Q: The target is a GA-like domain-containing protein from Staphylococcus.

Target sequence: VTSPEVNDQDANGVLDTEQLSKAEQAIEAVEQAKSAVDNKLTEITSDGLVNPSEKAELDQLIEALETAKADALTKLNNVPNGTTGKAELQKRLDQIGTVTAPEVNDQD

Starting antibody Fv, numbered sequentially along each chain: VH: EVQLVQSGAEVKKPGESLKISCKGSGYTFTDYFIGWVRQMPGKGLEWMGIIGPYNSLIRYSPSFQGQVTISADKSITTAYLQWSSLKASDTAMYYCARGVPGQFIVLFDLWGQGTLVTVSS VL: DIVMTQTPLSSPVTLGQPASISCRSSQSLLNPFGFTALSWLQQRPGQPPRLLIYEASNRASGVPDRFSGSGAGTDFTLKISRVEAEDVGVYYCMQTIQTPYTFGGGTKVEIK

Structure prediction before any mutation:
């Protein structure tokens, strides 16, 4: 299936490659932060309780994840539409954005 | 050019509702966080909460959870802070601030001019 | 919550002389990925806050080079190498390593 050609900006081929690379690096940071959150959640919930130190660590990781997601969205939006590879990066980011963190039980 | 413009000063009575606004212009509104900060007369700054880009994820300071509602309307590039029932202790200057998402750290690089809210009998 | 403690509360300075402001946090502001989530804000009289320094030591766009930030972990310093009349105001440190974000109590810089 042939996609309609969008303004590819061939004169800016180097810029498109740099923008795509920056977006990919930002999405890799999201994936790294997500992995860290998931690992910490698995670790914490194995005990059934969350102490204040564990909550602080989790809060810092969640903060980093949400910040990284916002950064990745910004950088991905800077990639011109139709650039080869943009759609795949968008899919990777969307996969992260659908995950809901479970509640932590340290406030009781 | 790149700016956050807040709604004007308000004089209200206890028990009244209020919704103040923060309009972003000159930049892509949905790419940034918007945070709200309270400054009571003669006092320092207190973070109230934040609304994220694209996903409307809202996080409140525990001191303000249940006390205010933060929202945004991306179609008019405007964030809101609202009270359902004002108290005299809500008298303060309220700032909105744009949060630039860094790789792992948010930065509040742009601040609105402030909205003075006075709540008195 | 992370407590941010600033000293001094007031810093009267002779015009053209340096000023130094300290901020201590109740826990490290170095996040799990190696970034320091400490900013400095300036609030001139009657004006909103303005970002001066981010990530402990980086000047924000348009901030004069007489402002510098340093420090790591829990101890941070903002220096103004030669105070000018326009530098009068209150300076706040702010952490964004985790919610709720918190500010120091402020340091008032004034010309004596």
């Amino acid at each position: 299936v042939t996609s309609p050609e969008v303004n590819d900006q061939d004169a800016n081929g180097v810029l498109d490659t740099e923008q795509l690379s920056k977006a990919e690096q930002a999405i890799e940071a999201v994936e790294q932060a997500k992995s860290a959150v998931d690992n910490k959640l698995t670790e914490i919930t194995s005990d059934g309780l969350v102490n204040p130190s564990e909550k602080a660590e989790l809060d810092q990781l969640i903060e980093a994840l949400e910040t990284a997601k916002a950064d990745a969205l910004t950088k991905l939006n800077n990639v011109p539409n139709g650039t080869t590879g943009k759609a795949e990066l968008q899919k990777r980011l969307d996969q992260i954005g659908t995950v809901t963190a479970p509640e932590v039980n340290d406030q009781d | 050019e790149v700016q956050l413009v807040q709604s004007g000063a308000e004089v209200k009575k206890p028990g009244e509702s209020l919704k103040i606004s923060c309009k972003g212009s000159g930049y892509t509104f949905t790419d940034y966080f918007i945070g709200w900060v309270r400054q009571m007369p003669g006092k320092g700054l207190e973070w109230m909460g934040i609304i994220g880009p694209y996903n409307s994820l809202i996080r409140y300071s525990p001191s303000f959870q249940g006390q205010v509602t933060i929202s945004a309307d991306k179609s008019i590039t405007t964030a809101y802070l609202q009270w359902s029932s004002l108290k005299a202790s809500d008298t303060a200057m309220y700032y909105c601030a744009r949060g630039v998402p860094g790789q792992f750290i948010v930065l509040f690089d742009l601040w609105g001019q402030g909205t003075l809210v006075t709540v008195s009998s | 919550d992370i407590v941010m403690t600033q000293t001094p509360l007031s810093s009267p300075v002779t015009l053209g002389q340096p000023a130094s402001i300290s901020c201590r946090s109740s826990q490290s502001l170095l996040n799990p990925f190696g970034f320091t989530a400490l900013s400095w804000l300036q609030q001139r009289p009657g004006q909103p806050p303005r970002l001066l320094i981010y990530e402990a030591s980086n000047r924000a766009s348009g901030v004069p080079d007489r402002f510098s930030g340093s420090g790591a972990g829990t101890d941070f310093t903002l220096k103004i190498s030669r105070v000018e009349a326009e530098d009068v105001g209150v300076y706040y440190c702010m952490q964004t390593i985790q919610t709720p974000y918190t500010f120091g109590g402020g340091t008032k810089v004034e010309i004596k």

A: Every structure and effect described here is computed, not measured.

Q: The first mutant has threonine in place of heavy-chain Tyr54 and arginine in place of heavy-chain Leu57. The tyrosine touches target Leu73 and hydrogen-bonds to target Asn77, while the leucine rests against target Glu66. Should I expect binding to change?

A: Predicted binding stays about level, so the starting design remains the reference. The arginine forms a salt bridge with target Glu66, while the threonine only grazes target Ala70. A gain and a loss may cancel.

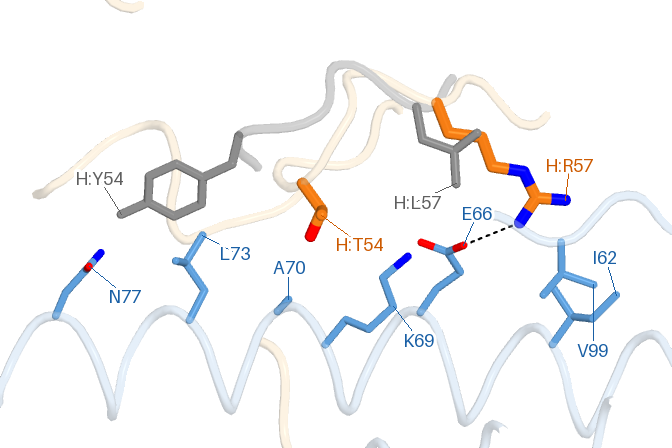
Heavy-chain Thr54 and Arg57 near target Glu66, Ala70, Leu73 and Asn77, with old side chains gray, new ones orange and target residues blue. Only one of the repeated predictions is pictured each time, with dashes for its possible hydrogen bonds; the discussion ignores those that don't recur across predictions.

Q: Light-chain Thr99 only brushes target Glu63. Is serine in its place a downgrade?

A: No, it is a predicted upgrade and becomes the reference. Serine also just brushes that glutamate, but heavy-chain Pro53 and Tyr54 now lie against target Thr74. The local contacts do not explain the gain.

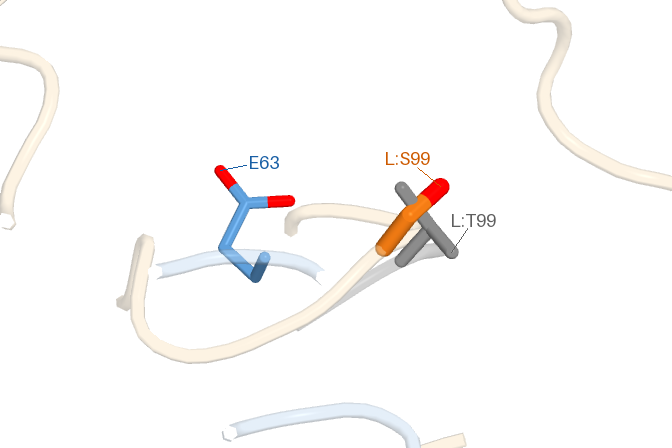
Serine in place of light-chain Thr99, beside target Glu63.

Q: Heavy-chain Asp31 sits against target Thr74, and heavy-chain Gly102 skims target Thr67, Ala68 and Asp71. Would tryptophan in place of Asp31, with arginine in place of Gly102, be worth keeping?

A: No, predicted binding falls steeply. The mutant cannot be placed reliably on the target, so its contacts are unknown. Either large side chain might crowd the target helix.

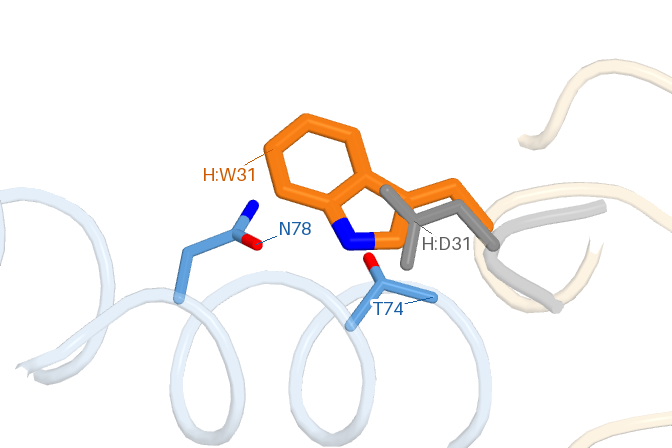
Tryptophan in place of heavy-chain Asp31, overlaid on the reference pose near target Thr74 and Asn78.

Q: Does serine in place of both heavy-chain Asp31 and Tyr54 make the antibody stick better? In the reference, both touch target Thr74, and the tyrosine also covers target Leu73 and Asn77.

A: No, modelled binding is worse. Heavy-chain Ser31 still meets target Thr74 and makes a backbone hydrogen bond to it, but heavy-chain Ser54 hardly reaches target Leu73. Heavy-chain Pro53 also loses target Ala70 and Thr74. The missing ring is a plausible cause, though this pair cannot establish that.

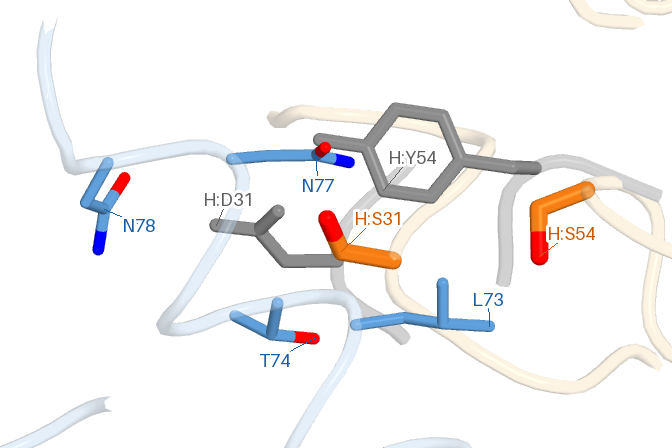
Serines in place of heavy-chain Asp31 and Tyr54, near target Leu73, Thr74 and Asn77.

Q: How would you characterise asparagine alone in place of heavy-chain Tyr54, the ring over target Leu73, Thr74 and Asn77?

A: Predicted binding is impaired. Of those three contacts, only target Asn77 remains. A small polar side chain probably cannot cover the surface that the ring spans.

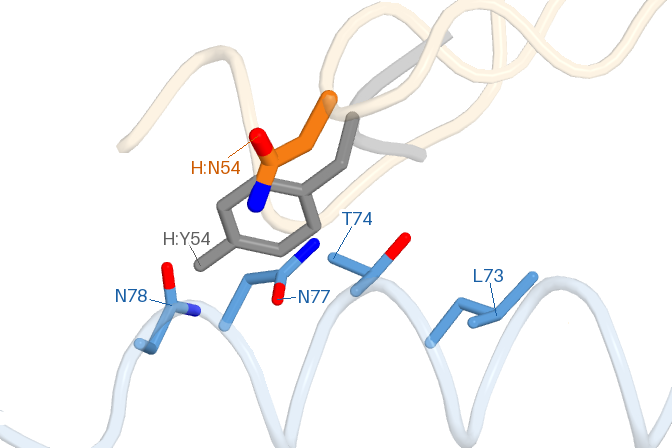
Asparagine in place of heavy-chain Tyr54 near target Leu73, Thr74 and Asn77, with the reference overlaid on the mutant's pose.

Q: Heavy-chain Gly52 has no consistent target contact, and heavy-chain Ile105 grazes target Thr67. How would binding shift with phenylalanine in place of Gly52 and glutamine in place of Ile105?

A: It is predicted to strengthen, and both replacements join light-chain Ser99 in the reference. The phenylalanine lies on target Ala70 and Thr74, while the glutamine still only grazes target Thr67. Heavy-chain Phe104 gains target Ala33, and light-chain Ser99 hydrogen-bonds to target Glu63. Meanwhile, heavy-chain Pro53 gives up target Ala70 and Thr74, and heavy-chain Gln103 leaves target Ala29. The new ring may cover the alanine and threonine methyl groups better than the proline does, but neither replacement is tested alone.

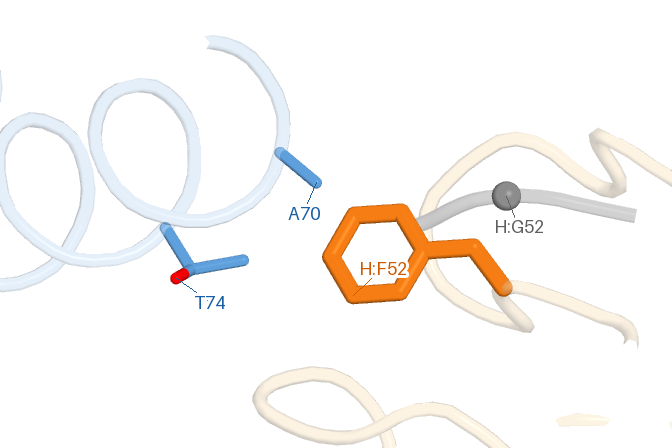
Phenylalanine in place of heavy-chain Gly52, with target Ala70 and Thr74.

Q: Heavy-chain Arg59 leans on target Glu63 and forms salt bridges with both it and target Glu66. Would asparagine in its place leave binding intact, or change it?

A: The predicted change is much for the worse. Asparagine makes no lasting target contact, although heavy-chain Gln103 regains target Ala29. The paired glutamates seem to need arginine's reach and positive charge, and asparagine offers neither.

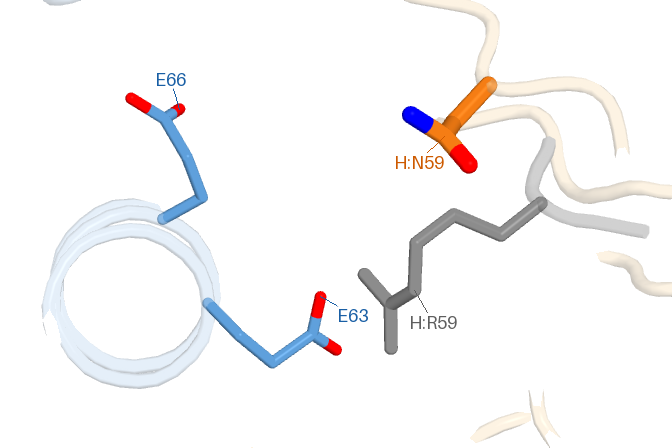
Asparagine in place of heavy-chain Arg59, with target Glu63 and Glu66.

Q: Light-chain Tyr101 hydrogen-bonds to target Glu63. Should phenylalanine in its place count as a step down?

A: Yes, it is a computed downgrade. The ring still touches the glutamate, and light-chain Pro32 picks up target Gln60, but the hydrogen bond disappears with the hydroxyl. The carboxylate probably prefers a donor beside it to a bare ring.

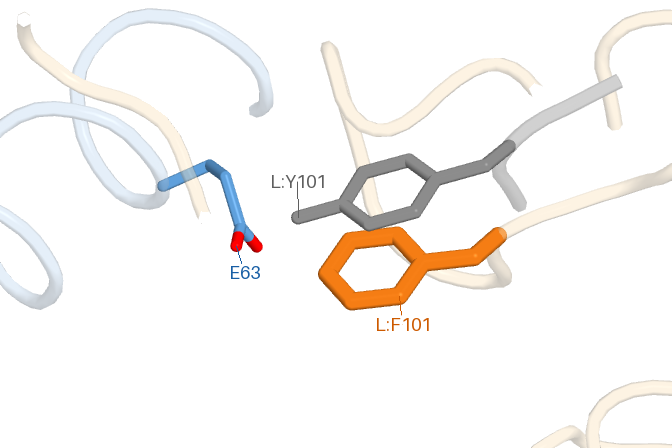
Phenylalanine in place of light-chain Tyr101, beside target Glu63.

Q: Would aspartate in place of heavy-chain Arg59, with tryptophan in place of light-chain Ser99, be worth adopting? The arginine pairs with target Glu63 and Glu66, and the serine makes backbone and side-chain hydrogen bonds to the former.

A: No, expected binding declines sharply, and no dependable arrangement of the complex emerges. Aspartate would plausibly repel the glutamates, and tryptophan may not fit, but their effects cannot be separated.

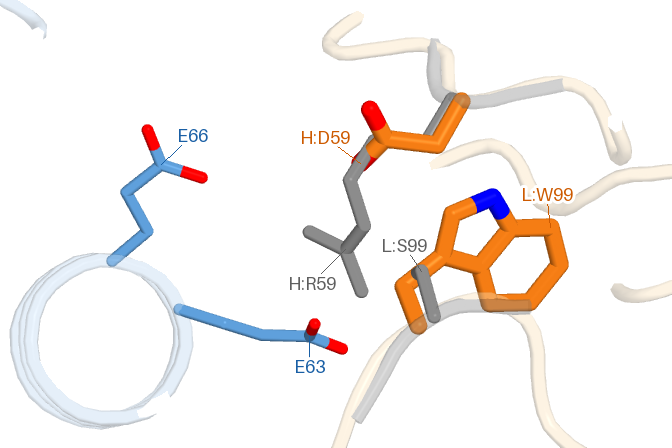
Heavy-chain Asp59 and light-chain Trp99, overlaid on the reference pose near target Glu63 and Glu66.

Q: Heavy-chain Phe104 nestles among target Ala29, Ala33 and Ala64, and light-chain Tyr101 donates a hydrogen bond to target Glu63. Does tyrosine in place of Phe104, with histidine in place of Tyr101, improve binding?

A: No, predicted binding stays roughly where it is, and the reference stands. The new tyrosine keeps those alanines, adds target Ala68, and hydrogen-bonds to target Gln32 and the backbone of target Ala29. Histidine preserves the bond to target Glu63, which fits the idea that a donor matters there, though the replacements could also offset each other.

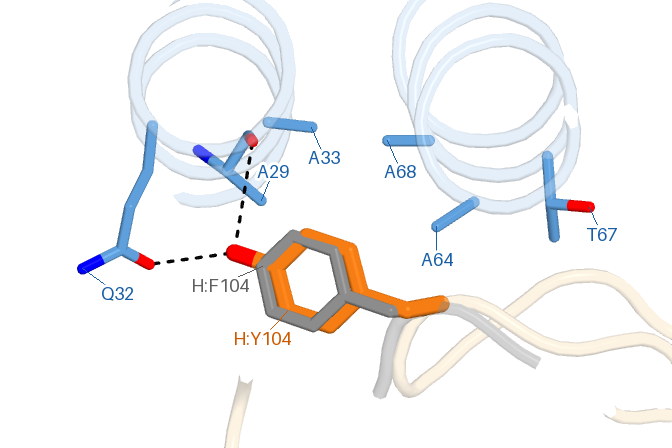
Tyrosine in place of heavy-chain Phe104, among target Ala29, Gln32, Ala33, Ala64 and Ala68.

Q: Light-chain Pro32 rests on target Leu61. What is the outcome with isoleucine in its place?

A: Modelled binding is essentially unchanged, so proline stays. Isoleucine meets the same leucine, suggesting that either nonpolar side chain serves.

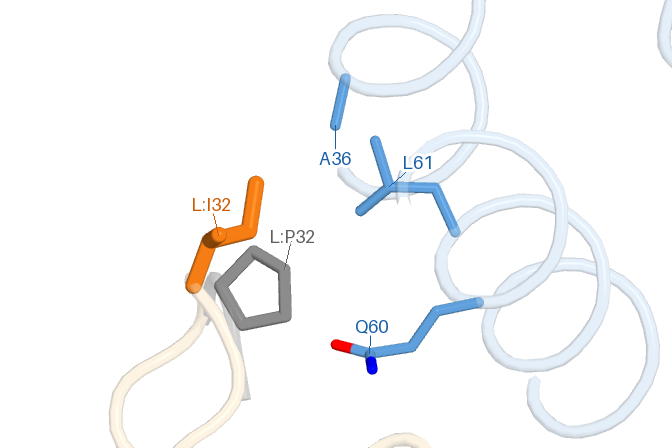
Isoleucine in place of light-chain Pro32, near target Ala36, Gln60 and Leu61.

Q: How would binding move with threonine back in place of light-chain Ser99, which hydrogen-bonds to target Glu63?

A: It is predicted to hardly move, and serine is retained. Threonine loses the hydrogen bonds and only skims the glutamate, so those bonds appear dispensable. Serine's earlier advantage may depend on the surrounding sequence.

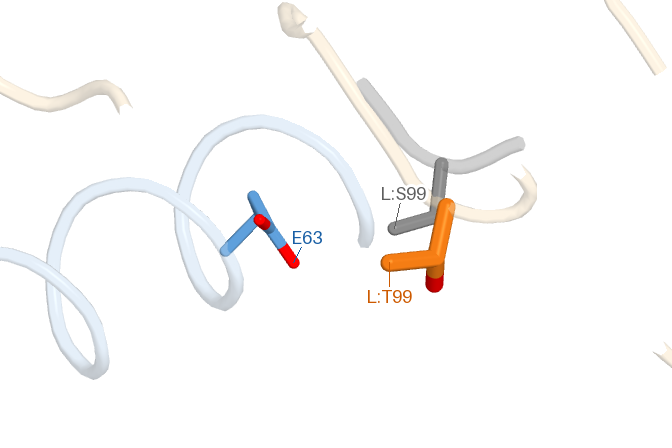
Threonine in place of light-chain Ser99, beside target Glu63.

Q: Heavy-chain Pro101 lies against target Asp71. Should I expect threonine in its place to alter binding?

A: Predicted binding is left intact, and the reference is unchanged. Threonine keeps that contact, hydrogen-bonds to the aspartate and also touches target Thr67. The new bond may only repay the cost of stripping water from the polar groups.

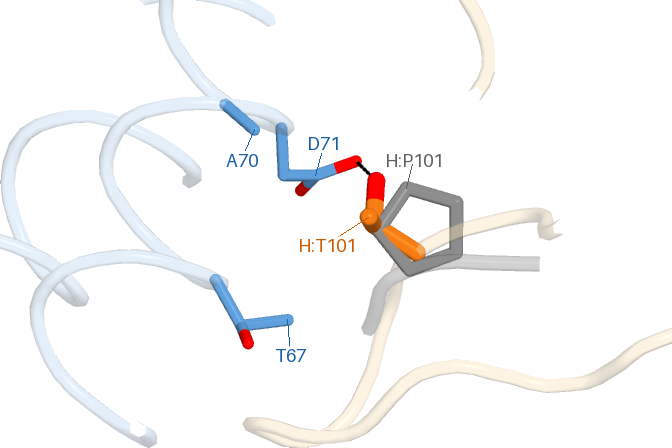
Threonine in place of heavy-chain Pro101, with target Thr67, Ala70 and Asp71.

Q: Heavy-chain Tyr54 touches target Leu73, and heavy-chain Pro101 touches target Asp71. Is aspartate in place of Tyr54, with arginine in place of Pro101, a downgrade?

A: Yes, a large one in the prediction, with a placement too uncertain to show contacts. Losing the ring may cost packing, and arginine may be too bulky despite the nearby negative charge. Neither can be singled out.

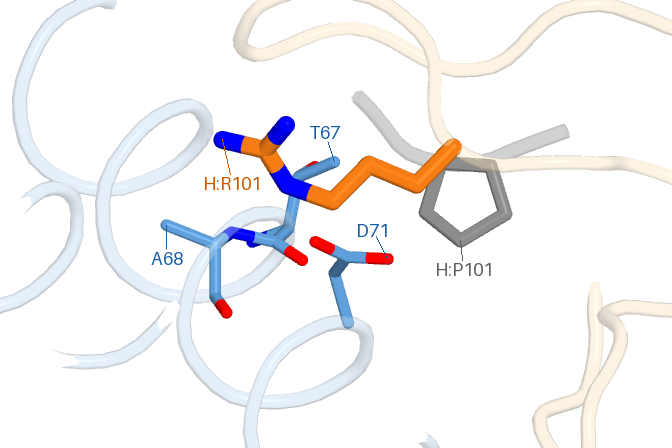
Arginine in place of heavy-chain Pro101, near target Thr67, Ala68 and Asp71.

Q: Which design is best overall?

A: The one carrying heavy-chain Phe52 and Gln105 with light-chain Ser99. Its predicted binding is far better than the starting design's, with moderate confidence in the modelled interface.

Its sequence: VH: EVQLVQSGAEVKKPGESLKISCKGSGYTFTDYFIGWVRQMPGKGLEWMGIIFPYNSLIRYSPSFQGQVTISADKSITTAYLQWSSLKASDTAMYYCARGVPGQFQVLFDLWGQGTLVTVSS VL: DIVMTQTPLSSPVTLGQPASISCRSSQSLLNPFGFTALSWLQQRPGQPPRLLIYEASNRASGVPDRFSGSGAGTDFTLKISRVEAEDVGVYYCMQTIQSPYTFGGGTKVEIK

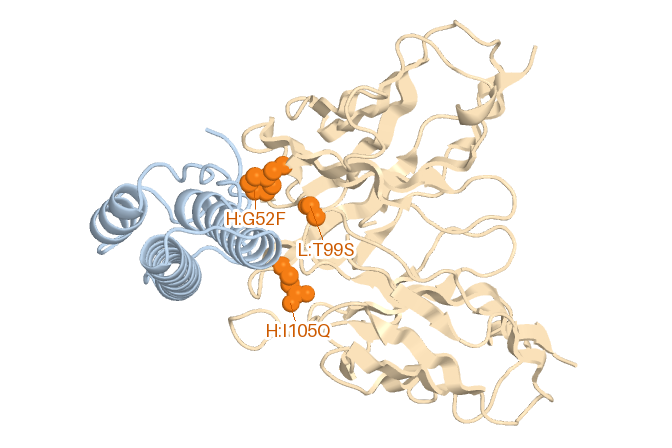
The whole final complex, with the target pale blue, the antibody pale orange and side chains that differ from the start as orange spheres.

Q: What does this target want from a binder?

A: At target Glu63 and Glu66, the predictions favor a long, positive side chain, heavy-chain Arg59, supported by a hydrogen-bond donor at light-chain position 101.

On the nonpolar helical surfaces, they favor aromatic rings: heavy-chain Tyr54 on target Leu73 and, probably, heavy-chain Phe52 on target Ala70 and Thr74. Heavy-chain Phe104 and light-chain Phe33 cover the patch around target Ala33 and Ala64, although no mutant removes either ring. There is latitude for isoleucine at light-chain position 32, and for threonine at light-chain position 99 or heavy-chain position 101.

The predictions argue against a short neutral or acidic residue at heavy-chain position 59, removing the donor at light-chain position 101, or shrinking heavy-chain Tyr54 without a compensating contact. Bulky residues at heavy-chain positions 31, 101 and 102 are also suspect, though they appear only in paired replacements. Extra hydrogen bonds alone do not guarantee better predicted binding.